The starting design is a 63-residue minibinder set against the active-site protein of the 4-hydroxybenzoyl-CoA thioesterase family from an unclassified Duganella. Its first strand pairs with a target strand, extending the sheet, while its helix lies across the neighboring surface. Every structure and binding effect described here is computed, not measured.

Target sequence: MRFFDYRFTVSFEETNVVGNVYFANYFVWQGKCREQYLCEYAPGVLEDFKAGYGLITKGSSCEYHNESFAFQKILIQMSLEKLTRTGMSMLFDYYREEEDGQRVLLAQGQQSAIWVNPEHKVSMLPKYLYDGINDYGFFDET

Starting binder sequence: MRPPGRVVVYLLPDGDRYIIIIIVRYKGGSPDDDEIYVYTFPKSDDFDPRELERLFLESLSRV

Predicted structure:
């Protein structure tokens, strides 16, 4: 199984008055992780978005285990729970990376998304996107 | 607010509107204690994926 790794540093803007990251930002991070994957492995999706197609989030969730704080190094590992002809279900494991290279599990998230045409009806994922996801190796045995 | 243990969000189309449902369970809570937030938004004449994501995230910021 191959993950897509997304790394960034928490900005103070993402924290609240208490100093921890506000829980809703974990959902923002799911979106950023997904967009970075598309940027790197399916850049043609931008033309489809401009043409009125979309990848619509049907639902998402996050289960919180440990807090995070400004300037911490975050690793999100994205995997696929399910791929269909019309959509996908993604899983997100959120880690804080320590200076010694160890990881602390912060949260576990999920997001389901469907592909829609310009008329806002469910339609098949374009071939480049469907094939690209299969070629990436999210479902590979290792 | 208390730190949440789990947050679930749904986006549901409903005729000419979208419904966003946010369910918050606090650490140590039971399903009977869940806070449920419901927001509705009109569908636009032009589809813009960034508009829908922005509305989704805006709804989360109100919790």
């Amino acid at each position: 199984m191959r993950f897509f790794d997304y790394r960034f540093t928490v900005s103070f803007e993402e924290t609240n008055v208490v100093g921890n990251v506000y829980f809703a930002n974990y959902f923002v991070w799911q979106g950023k992780c997904r967009e970075q994957y598309l940027c790197e492995y399916a850049p043609g999706v931008l033309e489809d978005f401009k043409a009125g197609y979309g990848l619509i989030t049907k639902g998402s969730s996050c289960e919180y285990h440990n807090e995070s704080f400004a300037f911490q190094k975050i690793l999100i590992q994205m995997s696929l729970e399910k791929l269909t002809r019309t959509g996908m279900s993604m899983l997100f494991d959120y880690y804080r990376e320590e200076e010694d290279g160890q990881r602390v599990l912060l949260a576990q998230g999920q997001q389901s998304a469907i592909w829609v045409n310009p008329e806002h009806k469910v339609s098949m994922l374009p071939k480049y996107l469907y094939d690209g996801i299969n070629d990436y190796g999210f479902f590979d045995e290792t | 607010m208390r730190p949440p243990g789990r947050v679930v969000v749904y986006l549901l189309p409903d005729g000419d509107r979208y419904i966003i449902i946010i369910i918050v369970r606090y650490k140590g809570g039971s399903p009977d204690d869940d806070e449920i937030y419901v927001y509705t938004f009109p569908k636009s004449d032009d589809f813009d994926p960034r508009e829908l994501e922005r509305l989704f995230l805006e709804s989360l910021s109100r919790v």

Binder Gly5, Val7, Val9 and Leu11 make backbone hydrogen bonds with target Tyr64, Cys62, Ser60 and Lys58, respectively. Binder Pro4, Val7, Val9, Leu57, Leu60 and Val63 gather around an aromatic patch formed by target Phe23 and Phe27, while binder Leu52 and Phe56 rest on target Ile56 and Thr57. All substitutions are in the binder, and each mutant is compared with the template, the best design so far.

The first mutant, Tyr10Ser + Leu11Gln + Leu57Met, ranks far lower than the starting design. Position 10 only grazes the target with either side chain. Gln11 keeps the strand pairing but trades packing against target Lys58 for a hydrogen bond, and Met57 retains target Val28 while losing Phe27. Binder Met1 also leaves target Phe23. Lost nonpolar contact is a plausible cause, though no single substitution can be blamed.

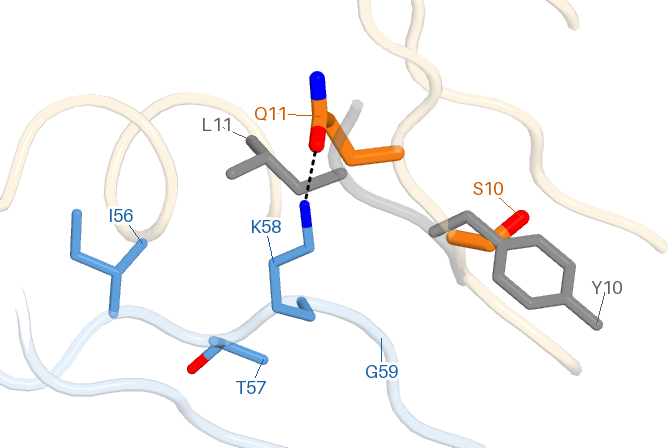
Leu11Gln and Tyr10Ser beside target Ile56 through Gly59, with old side chains in gray, new ones in orange and target residues in blue. In every panel, a dashed line is a polar contact in that particular model; the text counts only contacts that most of the models share.

With Gly29Ser, predicted binding is essentially unchanged. This loop position makes no lasting contact with the target as either residue. Binder Phe47 loses its packing against target Ile56 and Val116, at no apparent cost.

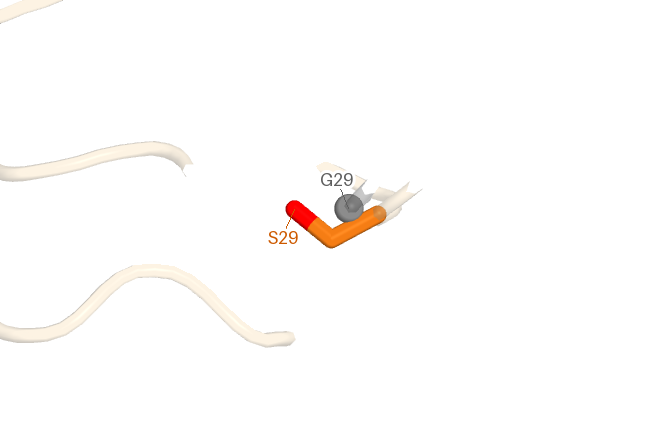
Gly29Ser, with no target residue near enough to be drawn.

Val8Leu is predicted to diminish binding sharply. Val8 sits in the pairing strand against target Ser61, and the mutant has no reliable placement on the target. Leucine may fit this spot poorly, but without a bound structure the contacts cannot say why.

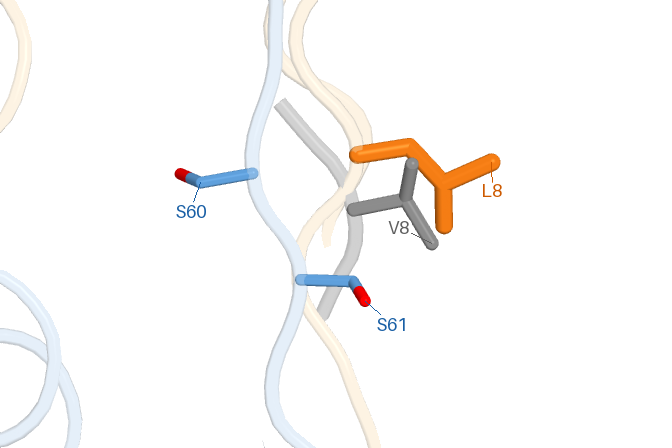
Val8Leu overlaid on the template's pose, near target Ser60 and Ser61.

Leu60Ile ranks higher and becomes the template. Leucine at this helix position touches target Phe27, whereas isoleucine also reaches target Phe23 and Ala24. The two residues are the same size, so the gain probably comes from shape: branching closer to the backbone seems to suit the aromatic patch in this design.

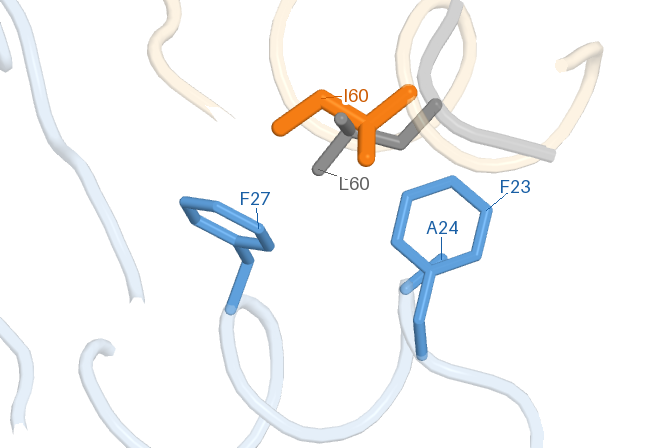
Leu60Ile beside target Phe23, Ala24 and Phe27.

Val7Trp + Leu11Tyr + Leu57Ala is predicted to destabilize the complex severely, and no dependable binding mode emerges. In the template, Val7 nestles among target Phe23, Phe27 and Tyr64, where tryptophan may be too bulky. Ala57 also shortens a side chain facing the aromatic patch, and Tyr11 puts a large ring beside target Lys58. These effects cannot be separated.

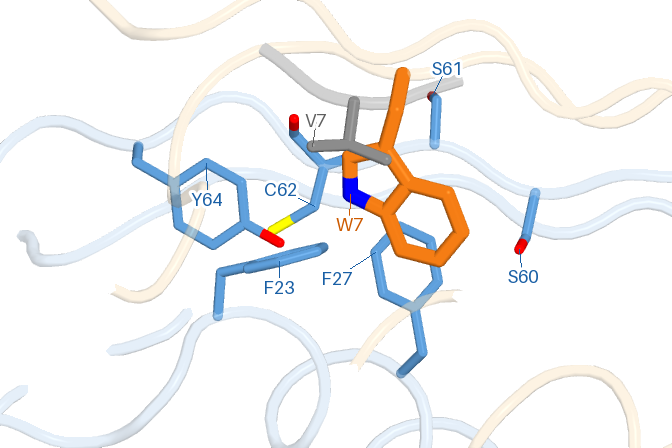
Val7Trp overlaid on the template's pose, among target residues including Phe23, Phe27, Cys62 and Tyr64.

Phe56Tyr ranks far worse. The template's phenylalanine reaches from the helix to target Thr57, Gly59 and Ser60, but the mutant binds in a different pose, with Tyr56 against target Phe23. Only a hydroxyl has been added, which suggests that the original site lacks either room or a hydrogen-bond partner for it.

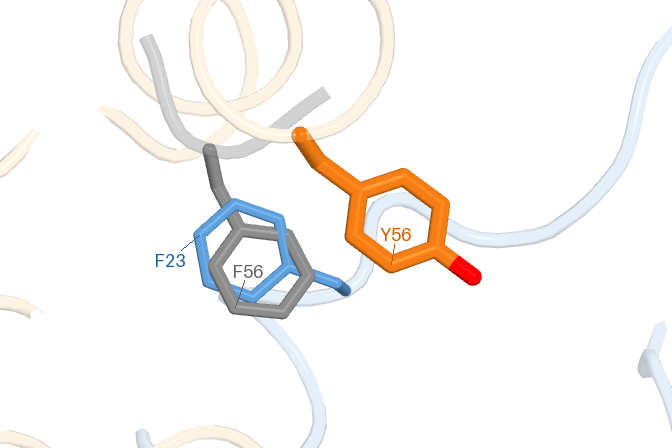
Phe56Tyr near target Phe23, with the template overlaid on the mutant's pose.

Predicted binding is reduced for Leu11Phe + Asp14Ala + Ile60Leu. Phe11 preserves the strand pairing and adds contact with target Thr57, while position 14 stays clear of the interface. Leu60 gives up target Phe23, and binder Glu53 loses the salt bridge to target Arg34 and the hydrogen bond to target Thr57 that it makes in the template. Any of these losses could contribute.

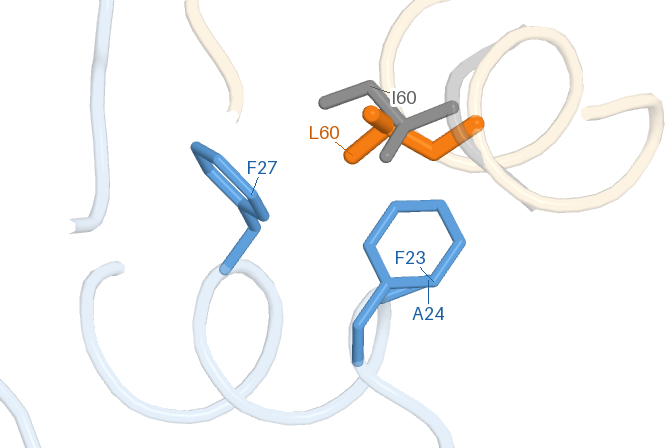
Ile60Leu against target Phe23, Ala24 and Phe27.

Pro4Tyr + Arg6Ser + Glu53Tyr ranks far lower, and its position on the target is uncertain. Arg6 is peripheral in the template, but Pro4 fits against target Phe23 and Tyr64, and Glu53 engages target Arg34 and Thr57. Tyrosine cannot replace that salt bridge and may crowd the loop at position 4, although neither explanation is tested alone.

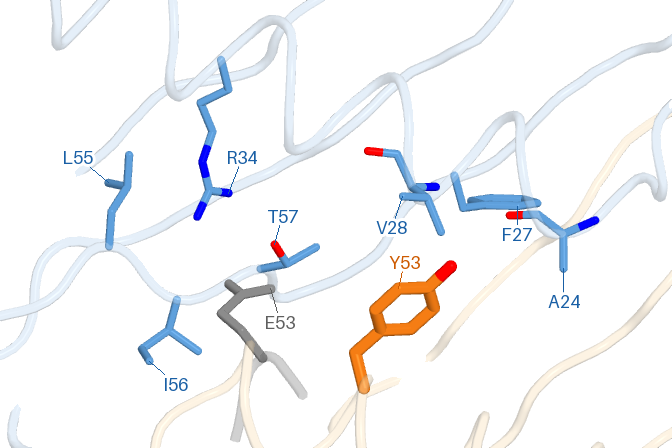
Glu53Tyr overlaid on the template's pose, near target residues including Phe27, Arg34 and Thr57.

Val9Ala + Asp48Thr + Ser61Ala is predicted to boost binding, and all three substitutions join Ile60 in the template. Ala9 keeps its backbone hydrogen bond to target Ser60 but no longer reaches target Phe27. Thr48, in a loop, just brushes target His120. In the helix, Ala61 turns a glancing contact with target Tyr22 into a backbone hydrogen bond. That bond and alanine's preference for helices may outweigh some lost packing, including that of binder Ile60 on target Phe23, but the credit belongs to the combination.

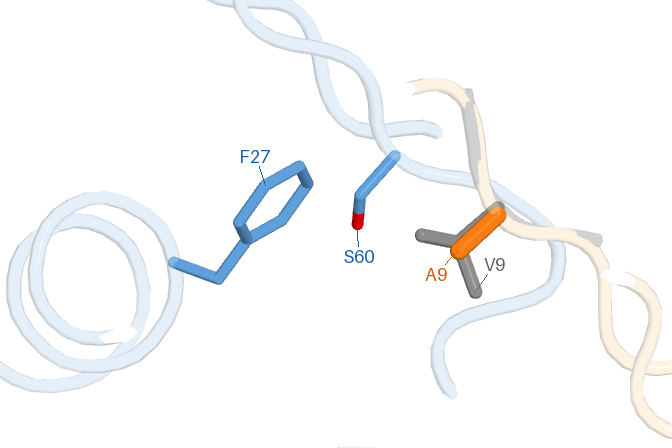
Val9Ala beside target Phe27 and Ser60.

Leu11Glu greatly reduces predicted binding and leaves no well-defined complex. A salt bridge with target Lys58 might seem attractive, but the template's leucine packs against that residue while pairing with its backbone. Lysine has a long nonpolar stem, and a hydrophobic neighbor probably secures this end of the strand better than a carboxylate does.

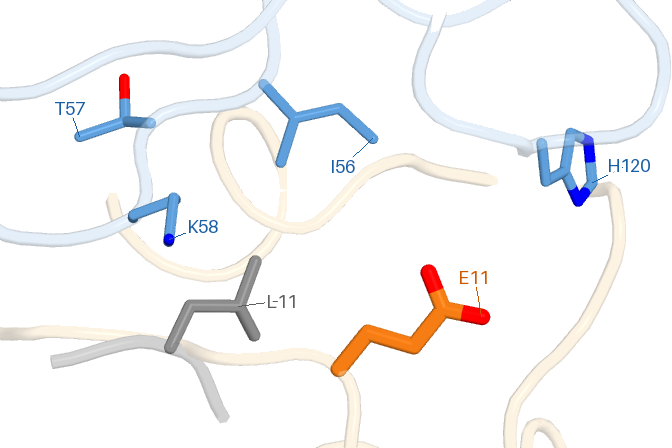
Leu11Glu overlaid on the template's pose, near target Ile56, Thr57, Lys58 and His120.

Phe47Gln ranks level with the template and is not carried forward. This loop residue now holds target His120 through its backbone, and glutamine makes the same hydrogen bond. The aromatic ring therefore appears dispensable.

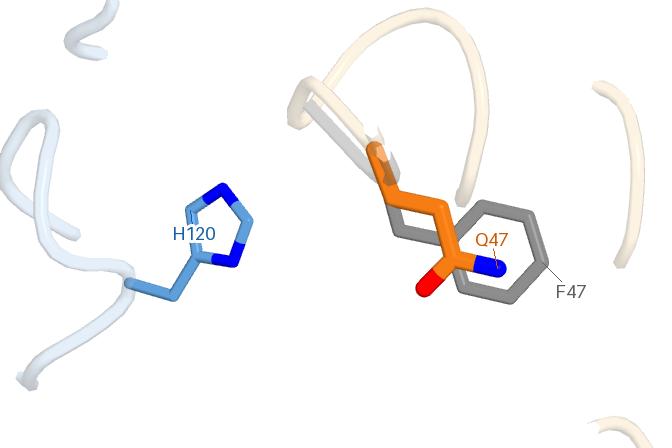
Phe47Gln next to target His120.

Leu11Phe + Phe47Gln + Ile60Leu leaves predicted binding about the same. Phe11 retains both the packing and the backbone bond with target Lys58, consistent with a preference for nonpolar residues there, and Gln47 still holds target His120. Leu60 loses target Ala24, while binder Leu57 gains target Val28, perhaps in compensation. The earlier advantage of isoleucine seems to depend on its surroundings.

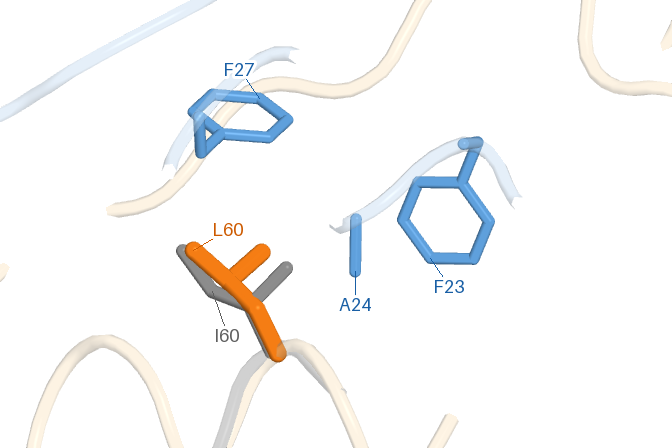
Ile60Leu with target Phe23, Ala24 and Phe27.

Asp45Pro + Phe47Gln + Ile60Leu ranks neither better nor worse. Loop position 45 only skims target His120 before and after, and the backbone bond from position 47 survives. The helix again exchanges contact with target Ala24 for Val28. Binder Glu53 loses its hydrogen bond to the backbone of target Thr57 without an evident penalty.

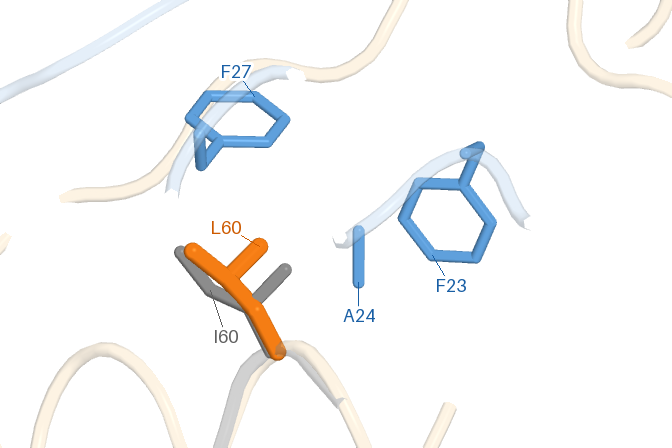
Ile60Leu facing target Phe23, Ala24 and Phe27.

For Arg6Lys + Phe56Leu + Ala61Gly, predicted binding is roughly unchanged. Lys6 settles against target Glu63, which arginine only grazes, and Gly61 keeps the backbone bond to target Tyr22. Leu56 holds target Thr57 but not Ser60, so a smaller nonpolar residue can serve here. Binder Glu53 loses its salt bridge, a loss possibly offset by new packing of binder Pro49 and Leu57 against target Ile56 and Val28.

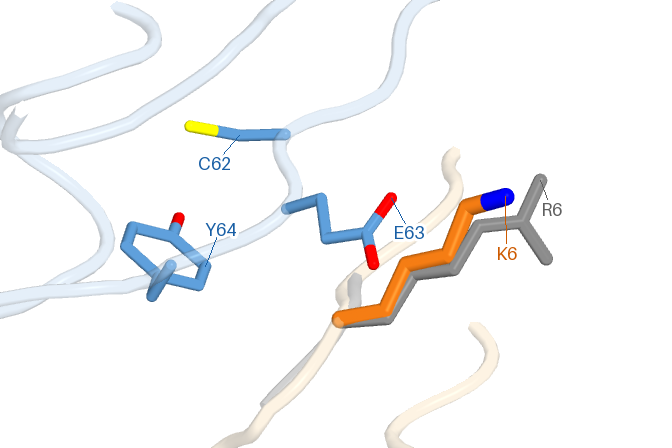
Arg6Lys alongside target Cys62, Glu63 and Tyr64.

Arg6Gly + Tyr10Arg + Phe56Lys is predicted to destabilize the complex greatly, with no credible bound arrangement. Positions 6 and 10 have only marginal contacts in the template, although glycine could loosen the pairing strand. Lys56 brings a charge to the site where phenylalanine covers target Thr57 and Ser60. Burying it would probably be costly, but its effect is not isolated.

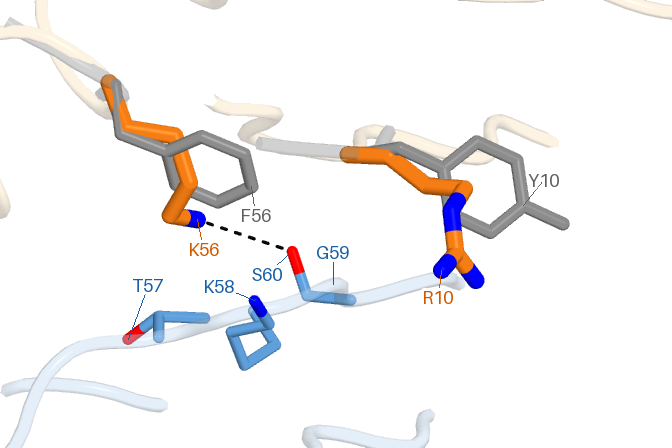
Phe56Lys and Tyr10Arg near target Thr57 through Ser60.

Val8Glu + Phe47Asp + Ile60Leu ranks on a par with the template. Glu8 still lies against target Ser61, and Asp47 keeps the backbone bond to target His120. Binder Arg6 gains a hydrogen bond to target Ser61 and a salt bridge with target Glu63, which may balance losses that include target Ala24 and Tyr22. Since glutamate is accepted in this setting, side-chain length alone is unlikely to explain the Val8Leu result.

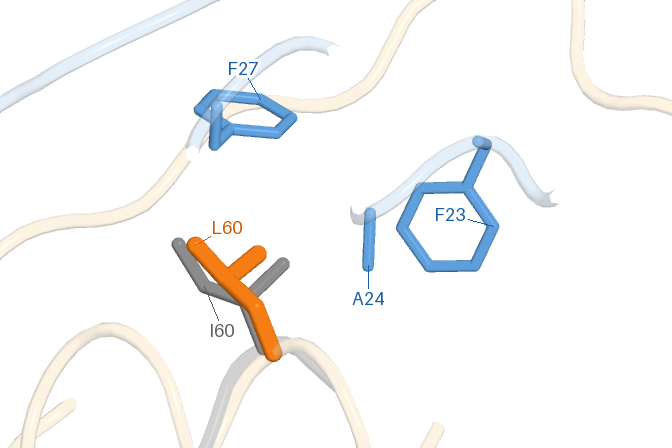
Ile60Leu near target Phe23, Ala24 and Phe27.

Gly5Ile + Val7Ile + Leu11Asp is predicted to diminish binding drastically, and the mutant cannot be placed with confidence. All three positions pair with the target strand in the template. Added bulk at positions 5 and 7 may crowd target Tyr64 and Phe23, while Asp11 introduces the same charge that fares poorly in Leu11Glu.

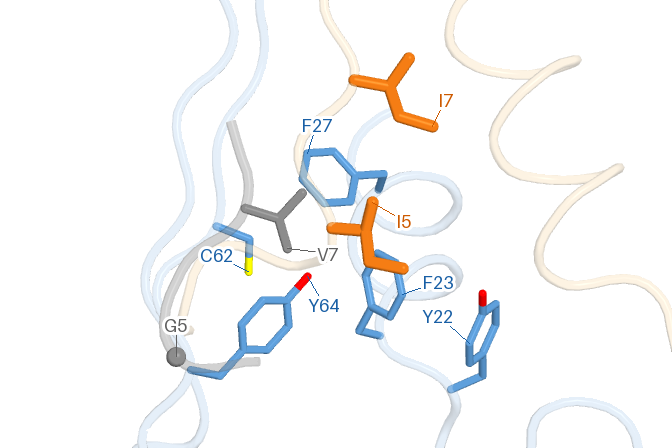
Val7Ile and Gly5Ile overlaid on the template's pose, near target Tyr22, Phe23, Phe27, Cys62 and Tyr64.

Leu52Gln + Glu53Tyr + Val63Met ranks much worse. Gln52 lets go of target Ile56. Tyr53 touches target Thr57 and hydrogen-bonds to target Ser60, but forfeits the salt bridge with target Arg34, and binder Arg50 now lies near that like charge while pairing with target Glu35. Residue 63 shifts from target Phe23 to Tyr22. Binder Phe47 and Pro49 also lose their contacts, suggesting that the start of the helix is unseated.

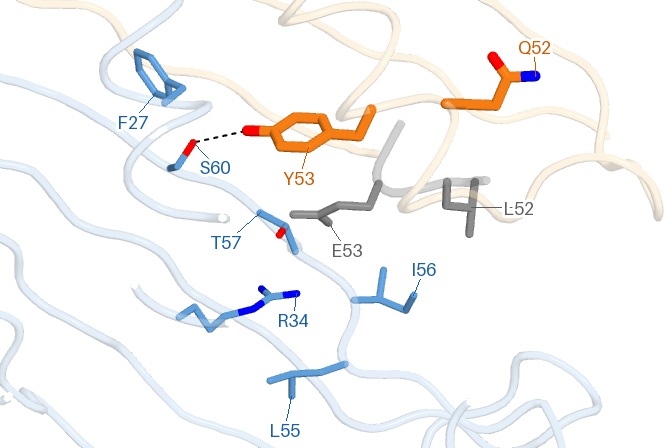
Glu53Tyr and Leu52Gln among target residues including Arg34, Ile56, Thr57 and Ser60.

The best design overall carries Val9Ala + Asp48Thr + Leu60Ile + Ser61Ala. It ranks far higher than the starting design, and its interface is predicted with confidence.

Final binder sequence: MRPPGRVVAYLLPDGDRYIIIIIVRYKGGSPDDDEIYVYTFPKSDDFTPRELERLFLESIARV

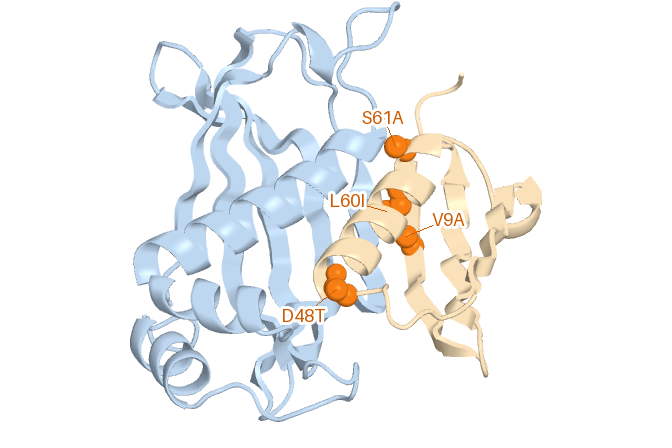
The whole final complex, with the target in pale blue, the binder in pale orange and the side chains changed from the start as orange spheres.

For this target, the predictions favor a binder strand that pairs through positions 5, 7, 9 and 11 with the target segment from Lys58 to Tyr64. Compact residues suit the first three, as in Gly5, Val7 and Ala9, and position 11 is best kept nonpolar, as leucine or possibly phenylalanine. Binder Pro4, Val7, Leu57, Ile60 and Val63 supply hydrophobic cover for target Phe23 and Phe27, with leucine acceptable at position 60 in some combinations. The favored helix also has nonpolar residues at positions 52 and 56 over target Ile56 and Thr57, and a small residue at 61 near target Tyr22. Glu53 complements target Arg34, although that salt bridge is not indispensable, and position 47 accepts varied side chains because it appears to act through its backbone.

The predictions argue most directly against glutamate at binder position 11, tyrosine at 56 and leucine at 8. On the weaker evidence of combined substitutions, they also discourage extra bulk at positions 4, 5 and 7, a polar residue at 52, tyrosine at 53 and a charge at 56.